Ranking antibody variants against a periplasmic copper-binding protein

The starting design is an antibody Fv modelled against a periplasmic copper-binding protein from Pseudomonadota, lying across an acidic loop and the strands beside it. Every structure and binding outcome here comes from computation, and none has been measured.

Target: MVKGEVKKIDEPAGKITMKHGPIKNLDMDEDGMTMVFRVQDPAMLKQVKVGDKVQFQAERATAGITVTKIEKQK

Starting design: VH: QVQLVQSGAEVKKPGASVKVSCKAFGYGSTDRGIHWVRQAPGQGLEWVGWISKGGKQTNYAQKFQGRVTMTRDTSISTAYMELSRLRSDDTAVYYCARPLEKYSEEFIWGQGTMVTVSS VL: DIQMTQSPSSVSASVGDRVTIACRASESILNNLNWYQQRPGKAPQLLIYAASNLDSGVPSRFSGSGSGTDFTLTINSLQPEDFATYYCQQVLYYNWTFGGGTKLEIK

The two are predicted to dock like this:
């Protein structure tokens, strides 16, 4: 799971913008990088809001880098 | 405090390449990615690209795709920007920049490197 | 890419005046907006980060405001050293974009 902070949510586009830590399975070594992700399941966008600190998983998919799991941190 | 020191001015002919270096000095236990920004004489600031702290990721502005290569040597805390097939409108001051601290939204900039392309 | 539109492109003012400079993003960047001052022949210097926070050592006559798409830099009681070019910058995404600059000239 990767640490993230939700910066922007675009529900119509199925996209979430997050400032995130390193993502080893994607060979992303920068910490504190902000990127746009697609979500695998649109329902994921209803579980979070801008400003939330989250943990997530992502993978490369045909349409772009895609969040496959996301949950709020406590 | 981290400081960024860049290589000296370069004069190049059209069609050549230039490689600019950016070395980090000072407290740097949390290295960060390096941005490159240029400014042509009398013009505004233009983002060229970025390389991650470990050098595994790069992203270049579309107008530079195919002509710019960013690398780094973490053992000497140095990032490089190489621009090939130079033309006169590449004449500019080239700056490197990075976040001041881990997770900081403040940035520090190198002193700039003048690259002049003339026939 | 996010376009940053800066206005005015230039302004003439006198020492002691108040000046405002506007910056508009083509889509929301929340508070991820920096302001830079650039004096002739020098590198840009950070003035304000995260829309409203003064960088260390920046005089309190500088202030920033706004969020989302509309941002303002205000300089109260201009000093001779404030005559320079000012740039806004979005930093929400790592592919930075800059406003076109505002040249502040002495009247």

Numbering is sequential along each chain, and binder residues are marked VH or VL. VH surrounds the acidic loop: VH K56, R32 and K102 form salt bridges with target D27, E30 and D31, respectively, while VH S52 hydrogen-bonds to target D29 and VH W50 rests against target E30 and M33. VL covers the strands, with VL L92, Y93 and Y94 spread over target T17 and M33 to V36, and VL E27 paired with target K8. Each variant is built on the best design so far, the incumbent, and compared with it.

1. VH K56→F with VL Y94→W gives a poorer predicted binder, so the starting design remains the incumbent. The lysine pairs with target D27, and the tyrosine lies against target M33 and M35. The variant cannot be placed reliably, leaving its contacts unknown. Losing the charge or enlarging the ring could each be responsible.

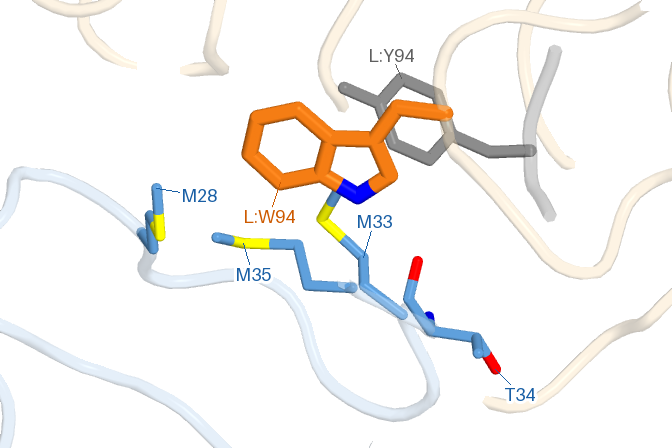
VL Y94→W near target M28, M33, T34 and M35, with the old side chain gray, the new one orange and target residues blue. Only one of the repeated predictions is pictured each time, with dashes for its possible hydrogen bonds; the text counts only contacts that most of the models share.

2. VH K53→R with VH Y103→D is predicted to bind better and becomes the incumbent. Arginine keeps the backbone hydrogen bond to target E30 and extends its contact to target D29. Aspartate gives up the tyrosine's contacts with target D31 and G32 and only grazes target K19. Arginine's broad, positive end may suit the acidic loop, but the two effects cannot be separated.

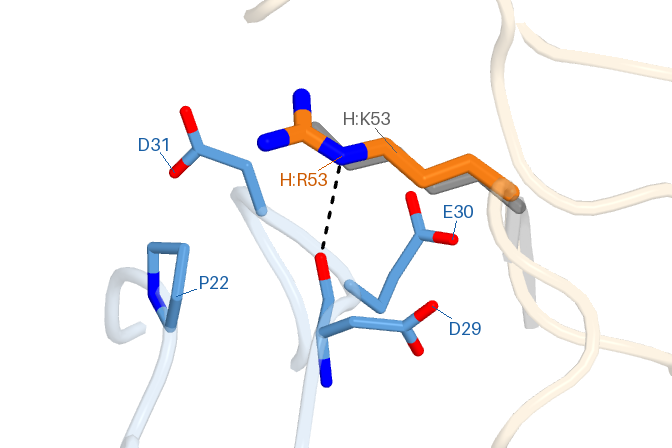
VH K53→R beside target P22, D29, E30 and D31.

3. VH G33→N with VH G54→K underperforms badly in silico and is dropped. In the incumbent, these glycines hydrogen-bond through their backbones to target E30 and D29, respectively. No dependable complex emerges for the variant. Where the main chain approaches the target so closely, added side chains may crowd it or alter the loop's shape.

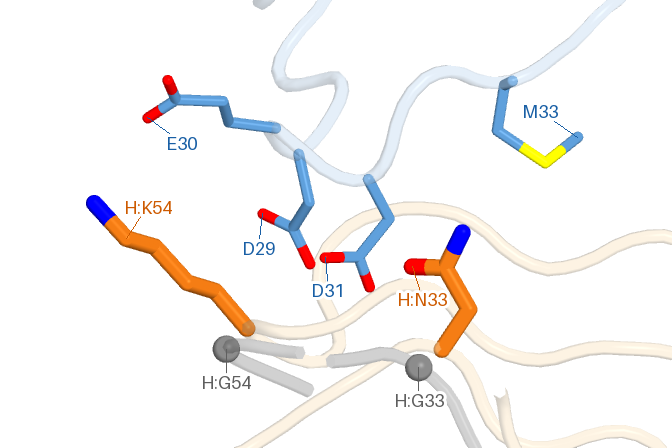
VH G33→N and G54→K with target D29, E30, D31 and M33.

4. VL N32→E makes a better predicted binder and is carried forward. The asparagine has no stable partner on the target, whereas glutamate forms a salt bridge with target K7. Its extra length and negative charge probably explain the gain, since this strand presents lysines, in contrast to the acidic loop under VH.

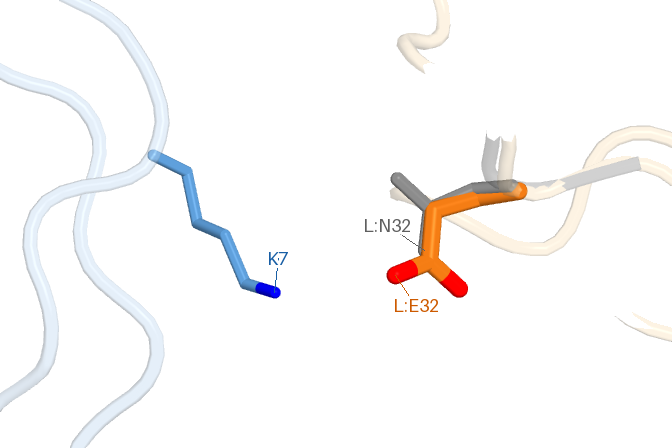
VL N32→E and target K7.

5. VH E105→N outperforms the incumbent in silico and is kept. Neither side chain makes steady contact with the target, but nearby VH D103 now settles against target K19 and forms a salt bridge. The benefit appears indirect: removing a negative charge may reposition CDR-H3 or ease repulsion from the acidic loop.

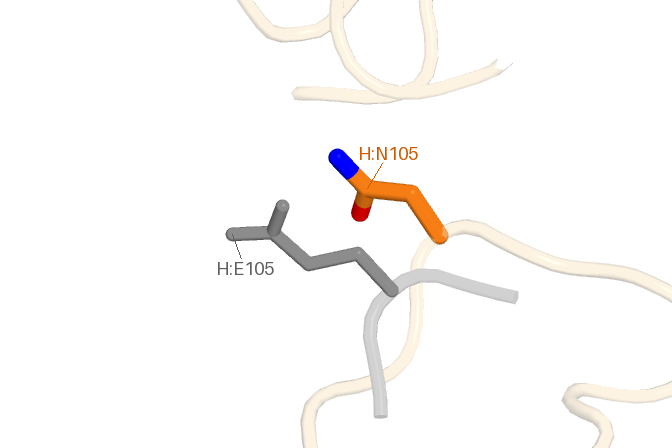
VH E105→N, with no target residue near enough to show.

6. With VH D103→Y and VL Y94→V, the design is predicted to bind better, and both mutations enter the incumbent. The restored tyrosine trades the salt bridge to target K19 for glancing contact with target K19 and D31. Valine maintains the contact with target M33, while VH R53 stops resting against target E30. These contacts do not explain the gain, though a compact hydrophobic residue may fit more easily beside the methionine.

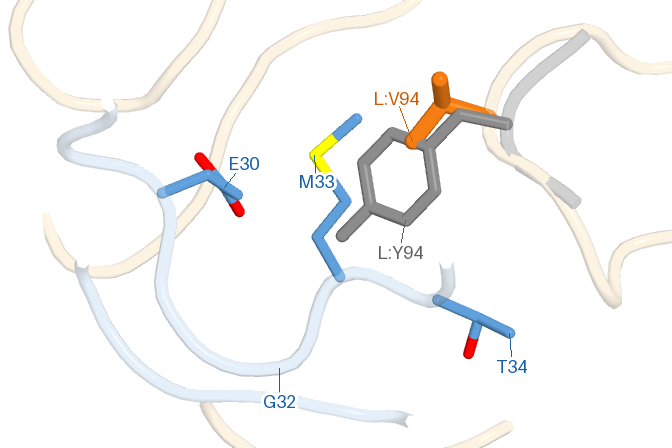
VL Y94→V near target E30, G32, M33 and T34.

7. VH T58→I leaves predicted binding about the same, so threonine stays. Neither residue engages the target steadily. Although its neighbour VH Q57 is in the interface, this position seems indifferent to exchanging a polar branched side chain for a nonpolar one.

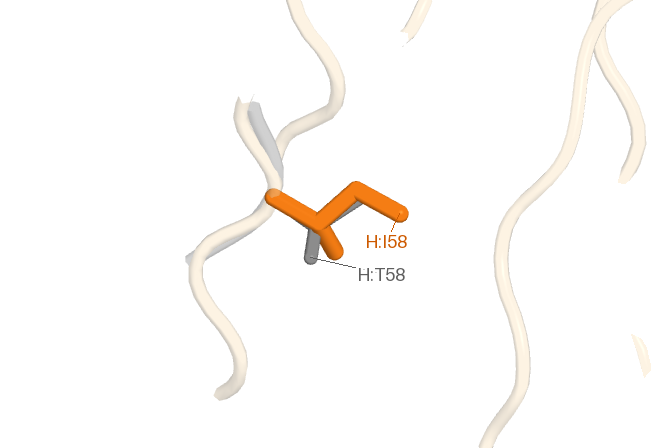
VH T58→I, with no target residue within drawing range.

8. VL L92→V with VL V94→Y is a far poorer predicted binder, and neither mutation is retained. The incumbent's leucine sits against target T34 and its valine against target M33, but the variant's placement is uncertain. Shortening the leucine may leave a gap, and the returning tyrosine may be too bulky.

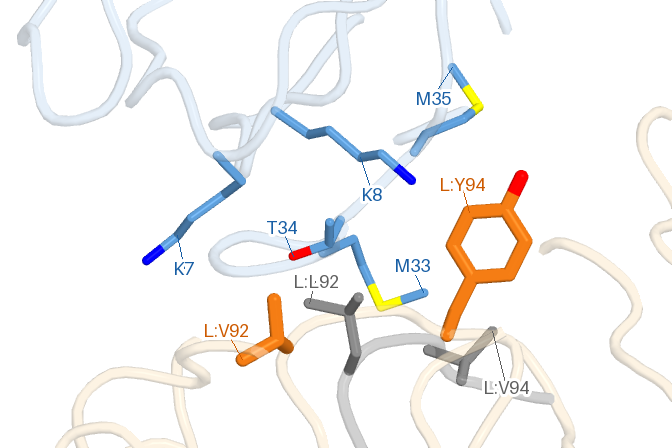
VL L92→V and V94→Y among target K7, K8, M33, T34 and M35.

9. VH R53→K with VL Y93→L is predicted to bind much worse and is set aside. Leucine still meets target T34 and V36 but lacks the tyrosine's contact with target T17. Lysine keeps the backbone hydrogen bond to target E30. Elsewhere, VH R32 loses its bonds to target E30 and D31, and VH G33 its bond to target E30, although VH Y103 gains contact. Reduced strand coverage and a disturbed hold on the loop could both contribute.

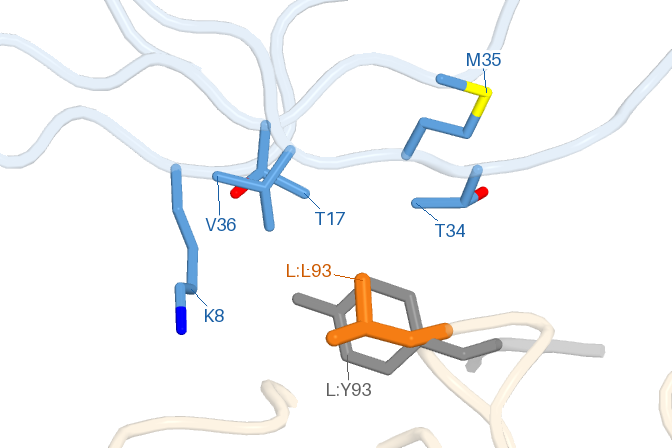
VL Y93→L with target K8, T17, T34, M35 and V36.

10. Combining VH W50→Y and VH S52→D yields a much poorer predicted binder, leaving the incumbent in place. The tryptophan covers target E30 and M33, and the serine hydrogen-bonds to target D29. The variant has no trustworthy bound structure, but aspartate would be expected to repel target D29, and tyrosine offers less surface than tryptophan.

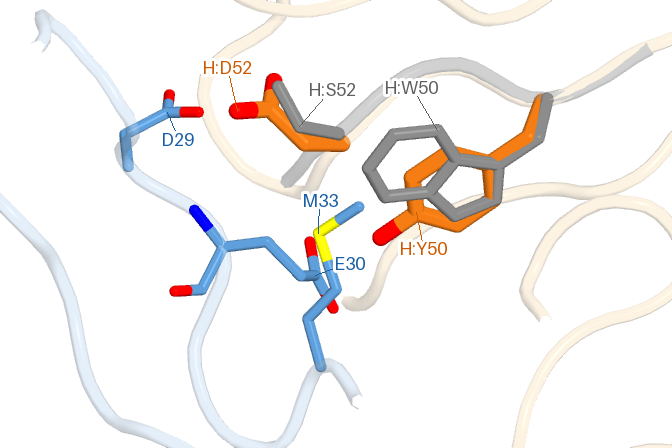
VH W50→Y and S52→D, overlaid on the incumbent's pose, near target D29, E30 and M33.

11. VH R53→K with VH G54→R underperforms in silico and is not adopted. Both positions keep their backbone hydrogen bonds, to target E30 and D29 respectively, and the new arginine leans against target D29. However, lysine lacks the bond that VH R53 makes to the target D29 backbone, and VH R32 and G33 again lose their bonds to the loop. Added contact from VH Y103 apparently does not compensate.

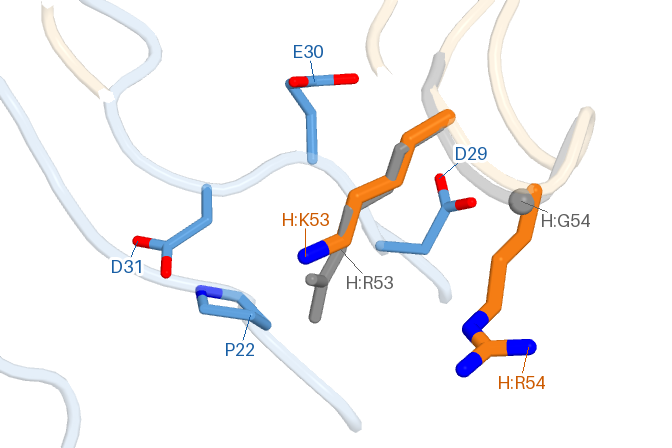
VH R53→K and G54→R beside target P22, D29, E30 and D31.

12. The variant carrying VH G54→S and VL V94→F is predicted to bind far worse and is discarded. Locally little changes: serine hydrogen-bonds to target D29 and phenylalanine touches target M33. VL Y93 even gains a hydrogen bond to target K8, but VH R32 loses its bonds to target E30 and D31, and VH S52 its bond to target D29. Either larger side chain might nudge the loop away from these partners.

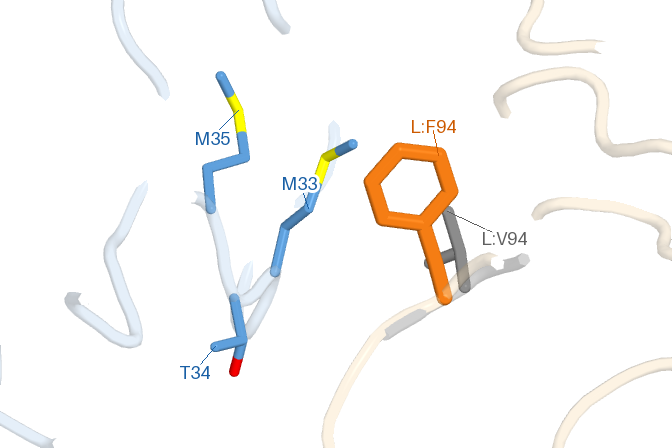
VL V94→F next to target M33, T34 and M35.

13. VH R32→Y with VH S52→Y underperforms by a wide margin in silico, and the incumbent stands. The arginine ties down both target E30 and the backbone of target D31, while the serine bonds to target D29. The new contacts cannot be read with confidence. Tyrosine cannot replace a salt bridge, and it probably needs more room than the serine site offers.

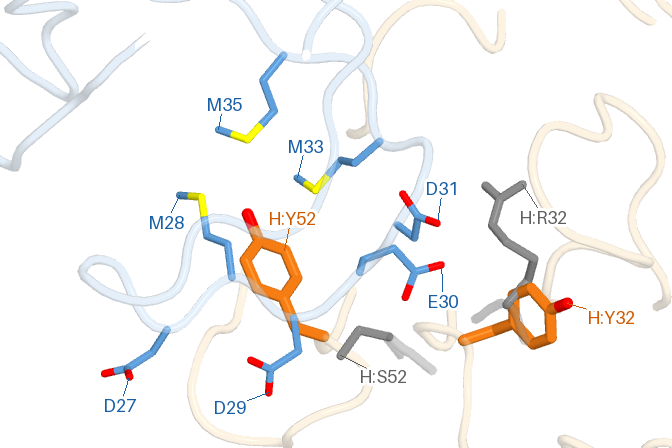
VH R32→Y and S52→Y with target D27 to D31, M33 and M35.

14. VL L30→V is predicted to bind about as well as the incumbent, which keeps its leucine. Leucine lies along target K7 and K8, whereas the shorter valine only brushes them. VH R32 loses its bonds to the loop, while VH R53, K56 and Y103 gain contacts with target E30, D29 and K19, respectively. The losses and gains may roughly cancel.

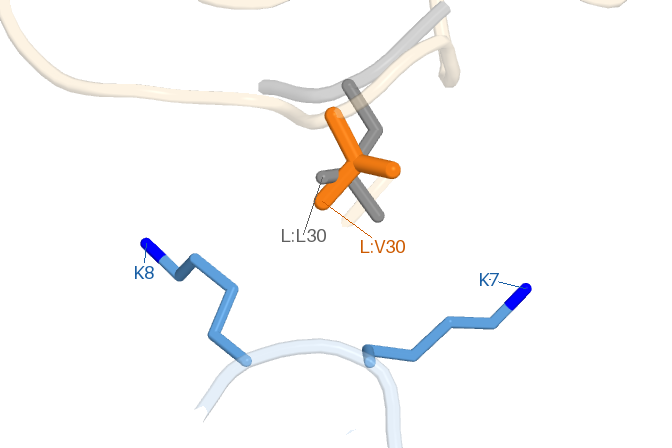
VL L30→V alongside target K7 and K8.

15. VH G54→R alone makes a poorer predicted binder, so glycine stays. Arginine preserves the backbone hydrogen bond to target D29 and adds contact with it, and VH R53 and Y103 also gain contacts. Yet VH R32 loses its bond to the target D31 backbone. Even a complementary charge seems not to repay the intrusion of a side chain here. This mutation could also account for the setback in variant 11, leaving the effect of VH R53→K unresolved.

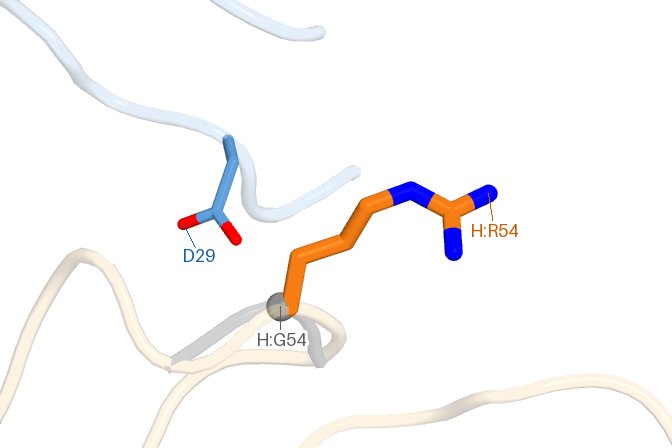
VH G54→R and target D29.

16. VH Q57→F with VL E27→W is predicted to bind much worse and is rejected. The glutamine rests on target M28 and hydrogen-bonds to the backbone of target D29 and E30, while the glutamate pairs with target K8. The variant finds no convincing position on the target. Phenylalanine cannot supply the amide's hydrogen bonds, nor tryptophan the charge, so either could be costly.

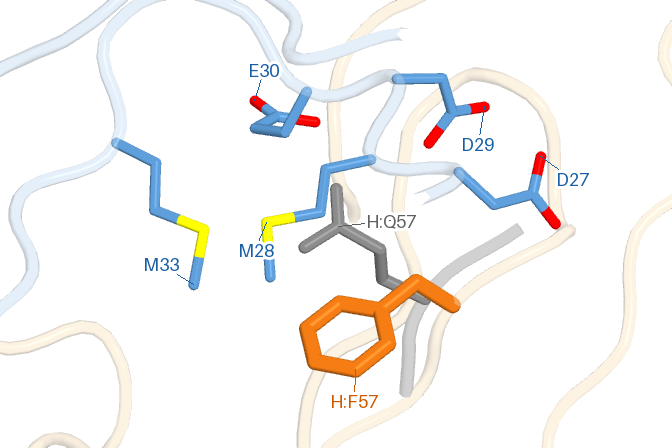
VH Q57→F, superimposed on the incumbent's pose, with target D27 to E30 and M33.

The best design overall is variant 6, a far better predicted binder than the start, with a confidently modelled interface. It carries VH K53→R, VH E105→N, VL N32→E and VL Y94→V, with VH position 103 back at its starting tyrosine.

Final design: VH: QVQLVQSGAEVKKPGASVKVSCKAFGYGSTDRGIHWVRQAPGQGLEWVGWISRGGKQTNYAQKFQGRVTMTRDTSISTAYMELSRLRSDDTAVYYCARPLEKYSNEFIWGQGTMVTVSS VL: DIQMTQSPSSVSASVGDRVTIACRASESILNELNWYQQRPGKAPQLLIYAASNLDSGVPSRFSGSGSGTDFTLTINSLQPEDFATYYCQQVLYVNWTFGGGTKLEIK

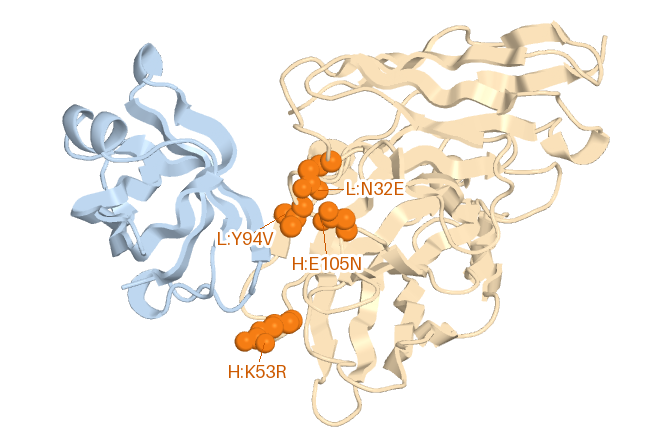
The whole final complex, with the target pale blue, the binder pale orange and side chains that differ from the start as orange spheres.

At the target's acidic loop, D27 to D31, the predictions favor positive side chains backed by close hydrogen bonding. VH R32, K56 and K102 supply salt bridges, VH S52, R53 and Q57 supply hydrogen bonds, and VH W50 provides a broad aromatic face. Glycines at VH 33 and 54 bring the backbone close, although only the latter is tested alone. Just outside the interface, neutral asparagine is preferred to glutamate at VH 105.

Along the strands, the predictions favor acidic residues at VL 27 and 32 near the target's lysines, though the VL E32 salt bridge is not among the final model's steady contacts. VL L92, Y93 and a compact V94 cover the patch formed by target T17, M33, T34 and V36, with these preferences inferred from paired mutations.

The predictions argue against arginine at VH 54 and, less directly, against aromatic bulk at VL 94, acidic or large residues at VH 52, and rings in place of the charged and polar anchors. They tend to favor keeping the bonds around target D29 to D31 intact over adding contact nearby.